Nanobody variants against Protein ImpC

The target was Protein ImpC from Enterobacterales, with this sequence: MLRINVCFDASKKVPAKIQQALRAEIEKEILSNYERGVVSVGKGSSAEVSISGVDDDEKKVIMQKLEDIWQSDSWLP

The starting nanobody, numbered sequentially along its chain, was: EVQLVESGGGLVQPGRSLTLSCAASGFTGKITNGGWYRQAPGKQRELVAAILPTYTDYADSVKGRFTISRDNAKNSIYLQMNSLRPEDTALYYCAIEDGFLGFGADGEKYLYWGQGTQVTVSS

Predicted starting complex, target first:
Amino acid sequence: MLRINVCFDASKKVPAKIQQALRAEIEKEILSNYERGVVSVGKGSSAEVSISGVDDDEKKVIMQKLEDIWQSDSWLP
Amino acid sequence: EVQLVESGGGLVQPGRSLTLSCAASGFTGKITNGGWYRQAPGKQRELVAAILPTYTDYADSVKGRFTISRDNAKNSIYLQMNSLRPEDTALYYCAIEDGFLGFGADGEKYLYWGQGTQVTVSS
Repeated sequence: MLRINVCFDASKKVPAKIQQALRAEIEKEILSNYERGVVSVGKGSSAEVSISGVDDDEKKVIMQKLEDIWQSDSWLP
Repeated sequence: EVQLVESGGGLVQPGRSLTLSCAASGFTGKITNGGWYRQAPGKQRELVAAILPTYTDYADSVKGRFTISRDNAKNSIYLQMNSLRPEDTALYYCAIEDGFLGFGADGEKYLYWGQGTQVTVSS
């Protein structure tokens, strides 16, 4: 089962709307390609990204997709 | 090799304005994530302003006075500082992140720092 955890640095005060929109975009663009998967998007003491339930080559693919989403404006509310 | 060069610091009187610039060389992508940090003597470094693809944020102490901006044609980020106060006196650093939240596809952290420019606000 693919698990994606995205944690924003709380000090940057990213609005909840942006966090929710990012989660929805990851579900649509990334998780839709997997039989089973979950994503969480939240905030914490430091920025973190973790990907589990897939091999290292697939982690690199998913990281690139995350970067592509982050740099686009198509997911913004 | 990525290098960040800050400029625009100096000694100014309270109530005046300064514009800090941070020029990136050797950086081949777009500047998507960046920020300005400051460190006053005897204090920890603090985030002053952050710029993300669609969002900017500011420390409460500078809201309404400071504005961060980005010009990818010049590979630069800027900090416009208005209504300067003595408590804004600090060494100001720019920082730029590459990848997703600073993480590349290889999982490594890509965060670049400048050497800093001094801002001193004194009457």

All structures and binding outcomes here are predictions, with no experimental backing.

Round 1 tried Tyr55→Lys in CDR2, which made the nanobody a poorer predicted binder than the starting design. The tyrosine had rested against target Lys13, Val14 and Pro15, whereas the variant could not be placed reliably. A positive charge probably suits this partly nonpolar, lysine-bearing loop poorly. The starting sequence remained the working design.

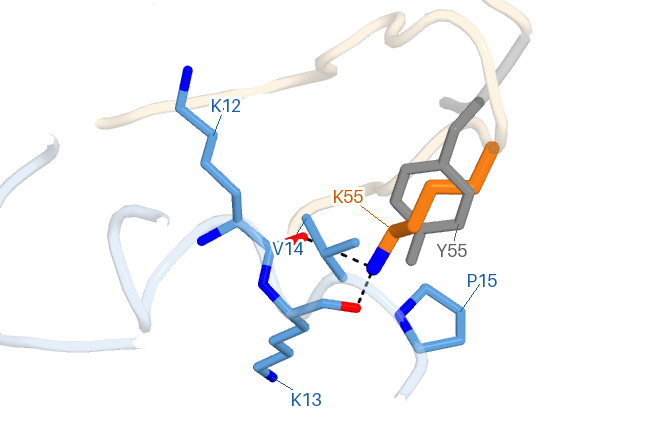
Tyr55→Lys with target Lys12, Lys13, Val14 and Pro15, showing the old side chain in gray, the new one in orange and target residues in blue. These views use one predicted model apiece and draw its polar contacts as dashes; a bond that most other predictions lack is treated as absent in the text.

In round 2, Thr32→Asn in CDR1 gave a predicted affinity similar to the working design's. Both small polar side chains lay against target Gln71, which suggests that either can supply this contact. Thr32 was kept.

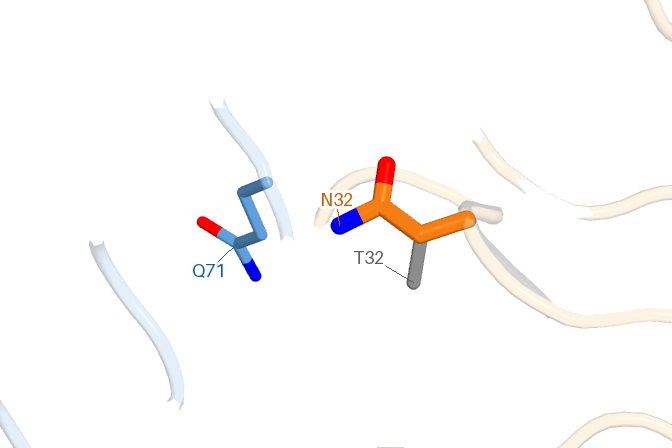
Thr32→Asn with target Gln71.

After Asn33→Ile in CDR1 in round 3, modelled binding remained comparable. Isoleucine still touched target Trp70 but could not make asparagine's hydrogen bond to it, and nanobody framework Leu47 lost contact with target Lys12. The hydrogen bond therefore seemed dispensable. The substitution was not adopted.

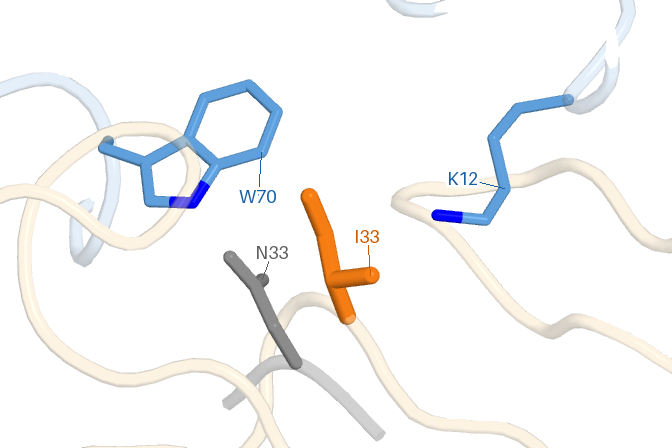
Asn33→Ile with target Lys12 and Trp70.

With Asn33→Tyr in round 4, the predicted interaction gained strength over the working design. Position 33 left target Trp70 and met target Lys12, where an aromatic ring may lie favorably along the lysine's hydrocarbon stem. Elsewhere, nanobody Lys30 reached target Gln71, while nanobody Leu47 and Asp57 parted from target Lys12 and Lys13, respectively. Tyr33 entered the working design.

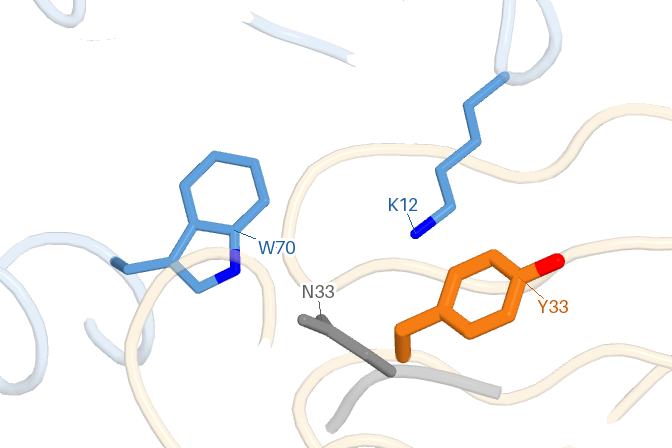
Asn33→Tyr with target Lys12 and Trp70.

Round 5 tried Lys109→Asp in CDR3, which made the nanobody a much poorer predicted binder. The lysine had only grazed target Ala47, yet the variant had no dependable bound arrangement. Charge reversal may have mattered, but that faint contact does not explain so large a loss. Lys109 stayed.

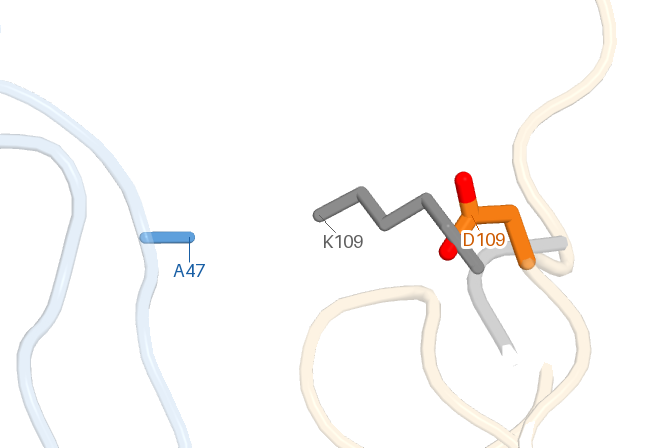
Lys109→Asp with target Ala47.

In round 6, Gly99→Asn in CDR3 gave a far lower predicted affinity than the working design's. The glycine had lightly touched target Glu67 and Trp70, and the variant's placement was uncertain. There may be little room for a side chain beside this target helix, or the loop may need backbone angles that favor glycine. Gly99 was retained.

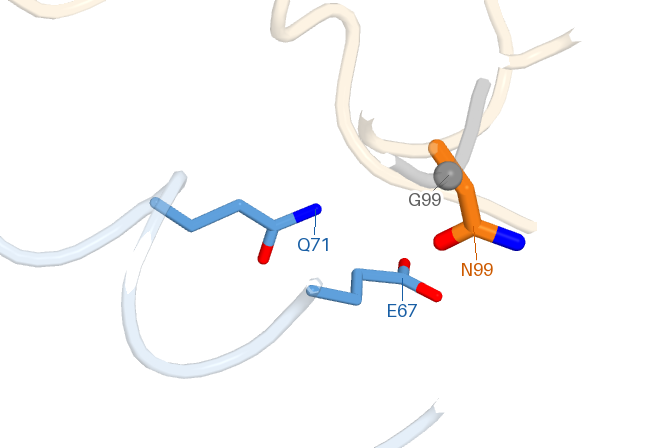
Gly99→Asn laid onto the earlier design's pose, with target Glu67 and Gln71.

After Ala105→Trp in CDR3 in round 7, modelled binding deteriorated. Alanine had skimmed target Lys60, Met63 and Gln64, while tryptophan leaned on Lys60 alone. The closer contact apparently did not repay the cost of accommodating a bulky ring, and the substitution was dropped.

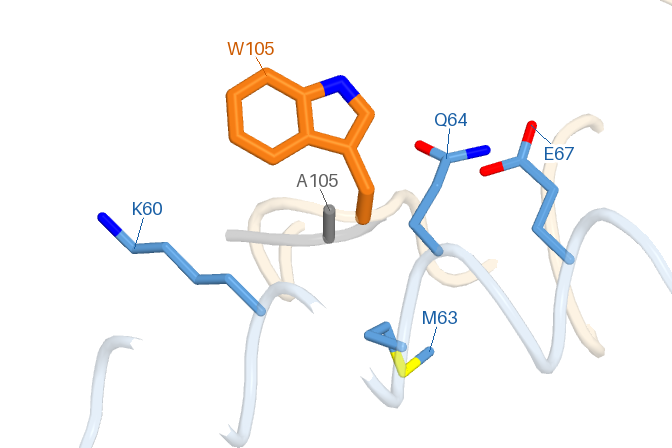
Ala105→Trp with target Lys60, Met63, Gln64 and Glu67.

With Lys30→Arg in CDR1 in round 8, the predicted interaction kept about the strength of the working design. Lysine had packed against target Gln71, which arginine only brushed. With the positive charge preserved, the closeness of this contact seemed to matter little. Lys30 stayed.

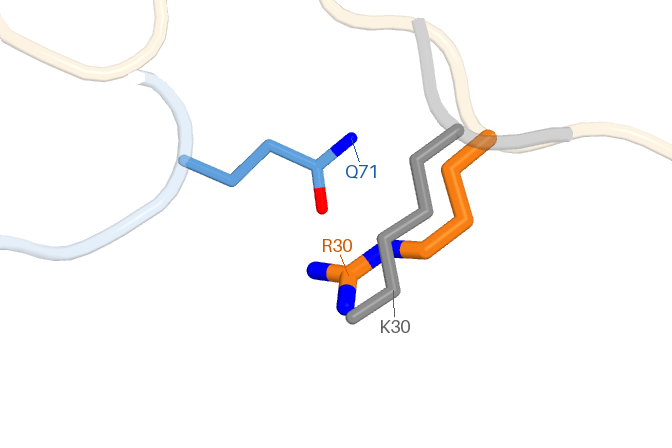
Lys30→Arg with target Gln71.

Round 9 tried Gly104→Met in CDR3, which made the nanobody a far poorer predicted binder. The glycine had made glancing contact with target Met63, and the variant yielded no trustworthy complex. A long side chain may have crowded the interface or changed the loop's shape. Gly104 was kept.

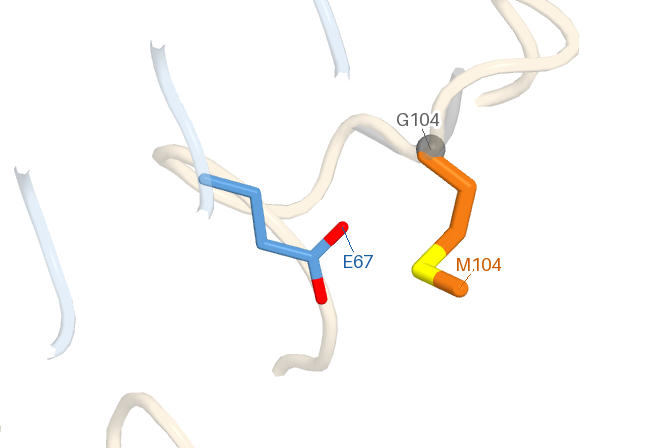
Gly104→Met with target Glu67.

In round 10, Phe100→Leu in CDR3 gave a much lower predicted affinity. The phenylalanine had nestled among target Val6, Leu22, Val49, Leu66, Glu67 and Trp70, a largely hydrophobic pocket between strands and helices. The variant could not be positioned with confidence. Leucine is also hydrophobic, but probably lacks the size and flat face to fill this space. Phe100 remained.

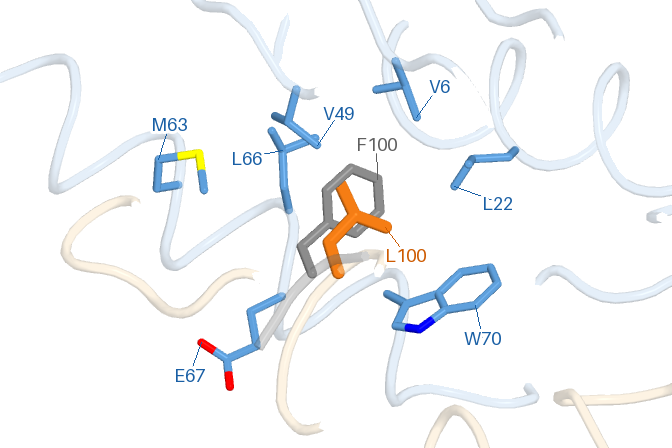
Phe100→Leu with target Val6, Leu22, Val49, Met63, Leu66, Glu67 and Trp70.

After Phe103→Asp in CDR3 in round 11, modelled binding deteriorated sharply. The ring had covered target Ala47, Glu48 and Val49, and no reliable binding mode emerged without it. Aspartate removed nonpolar surface and may also have been repelled by target Glu48. It was not carried forward.

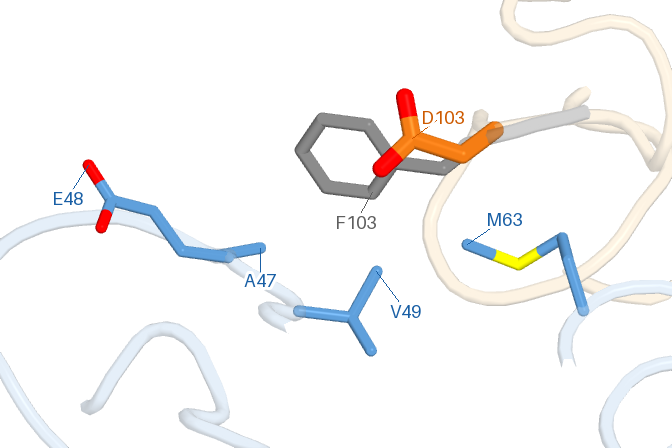
Phe103→Asp with target Ala47, Glu48, Val49 and Met63.

With Phe103→Leu in round 12, the predicted interaction lost strength against the working design. The variant's position was too uncertain to show whether leucine replaced the ring's contacts along the target strand. The loss was smaller than with aspartate, suggesting that nonpolar character supplies part of what this site needs. Phe103 stayed.

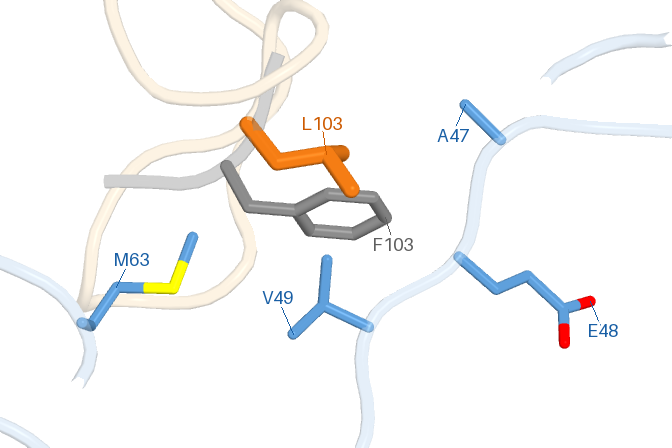
Phe103→Leu with target Ala47, Glu48, Val49 and Met63.

Round 13 tried Lys109→Trp, which made the nanobody a poorer predicted binder. Lysine's faint touch on target Ala47 gave way to no consistent target contact. Since removing the positive charge hurt and reversing it hurt more, the lysine may help through longer-range electrostatics or by supporting CDR3. It was retained.

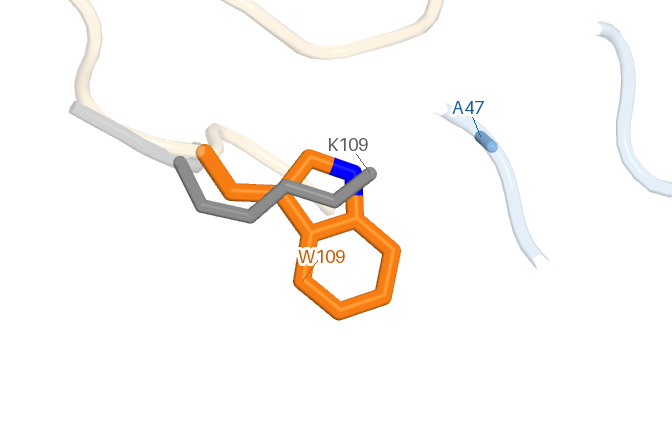
Lys109→Trp with target Ala47.

In round 14, Phe100→Met gave a far lower predicted affinity than the working design's. Where the ring had occupied the pocket beside target Trp70, the variant found no convincing fit. Flexible methionine fared much as branched leucine had, which points to a need for aromatic shape and bulk. Phe100 was kept.

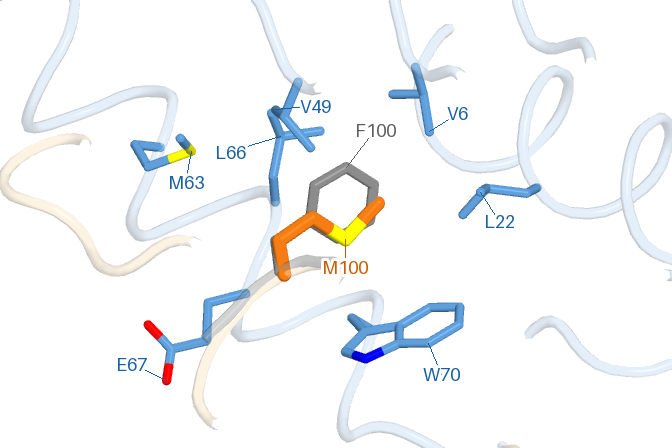
Phe100→Met with target Val6, Leu22, Val49, Met63, Leu66, Glu67 and Trp70.

After Phe103→Met in round 15, modelled binding deteriorated. The variant's geometry was uncertain, so no contacts could be assigned in place of those with target Ala47, Glu48 and Val49. Like leucine, methionine cost less than aspartate, consistent with a surface that prefers nonpolar side chains and especially a broad ring. The working design was unchanged.

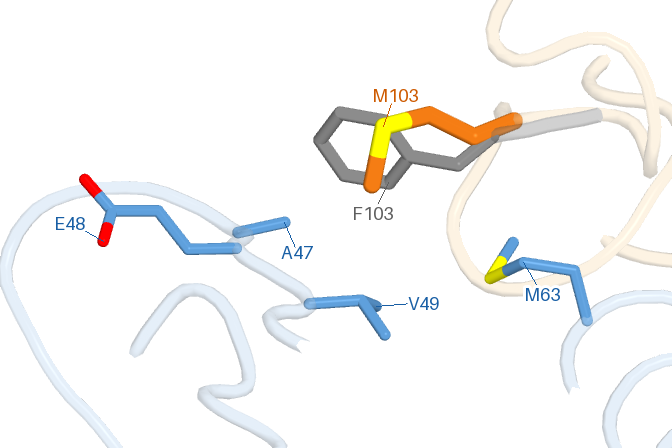
Phe103→Met with target Ala47, Glu48, Val49 and Met63.

With Pro53→Leu in CDR2 in round 16, the predicted interaction gained a great deal of strength. Leucine kept proline's contact with target Trp70 and also reached Trp75. Nanobody Lys30 gained a backbone hydrogen bond to target Gln71 and a salt bridge with target Asp73, and nanobody Tyr55 met target Ile18. Meanwhile, nanobody Thr32 and Thr54 lost contact with target Gln71 and Leu76, respectively. The longer hydrophobic side chain probably fitted the tryptophans better and let neighboring loops resettle. Leu53 joined the working design.

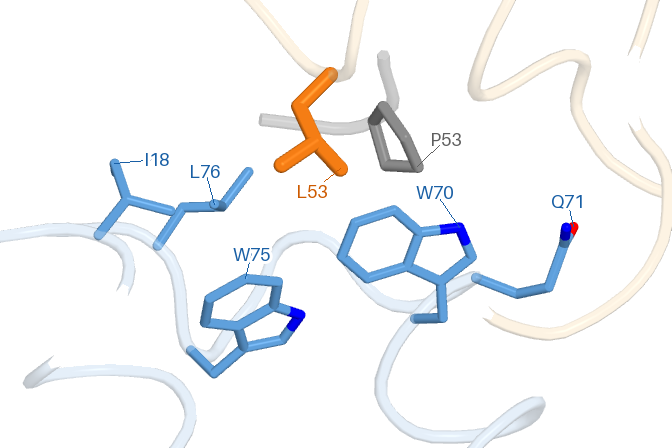
Pro53→Leu with target Ile18, Trp70, Gln71, Trp75 and Leu76.

Round 17 tried Tyr55→Leu, which made the nanobody a better predicted binder than the working design. Both side chains lay against target Pro15 and Ile18, so the contacts alone do not explain the gain. Compact, nonpolar leucine may fit that patch more neatly, which would agree with lysine's earlier poor result. Leu55 was adopted.

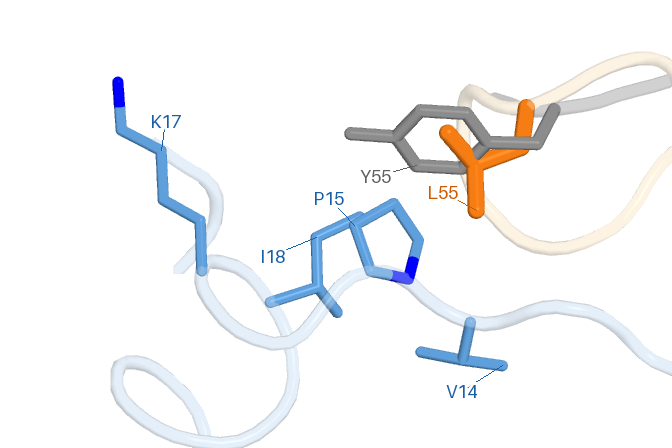
Tyr55→Leu with target Val14, Pro15, Lys17 and Ile18.

The best design overall combined Asn33→Tyr, Pro53→Leu and Tyr55→Leu. Its interface was confidently modelled, and its predicted binding was far better than the starting design's. Its sequence was: EVQLVESGGGLVQPGRSLTLSCAASGFTGKITYGGWYRQAPGKQRELVAAILLTLTDYADSVKGRFTISRDNAKNSIYLQMNSLRPEDTALYYCAIEDGFLGFGADGEKYLYWGQGTQVTVSS

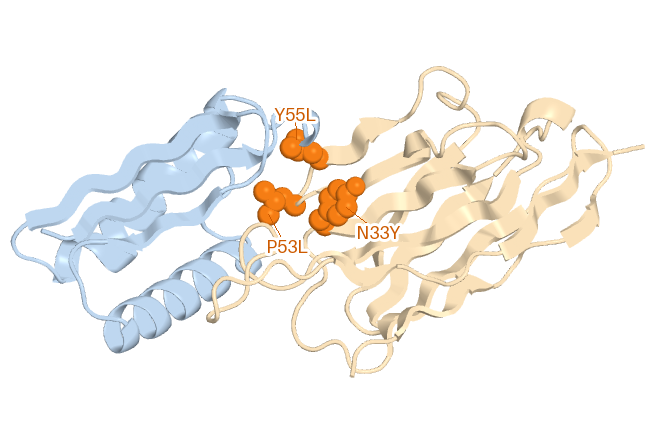
The whole final complex, with the target in pale blue, the nanobody in pale orange and side chains that differ from the start as orange spheres.

Taken together, the predictions favored a hydrophobic CDR3 core. Nanobody Phe100 filled the pocket beside target Trp70, nanobody Leu101 met target Val6, Phe8, Val49 and Trp70, and nanobody Phe103 covered target Ala47 to Val49. Phenylalanine outranked every replacement tried at positions 100 and 103. In CDR2, they favored leucine at 53, against target Trp70, Trp75 and Leu76, and at 55, against target Pro15 and Ile18. In CDR1, they favored tyrosine at 33 against target Lys12. The final model also had salt bridges from nanobody Lys30, Asp57 and Glu97 to target Asp73, Lys13 and Lys12, respectively, although no round isolated their value.

On the nanobody, the predictions argued against nonaromatic residues at 100 or 103, added side chains at Gly99 or Gly104, a bulky ring at Ala105, a positive charge at 55, and loss of the lysine at 109.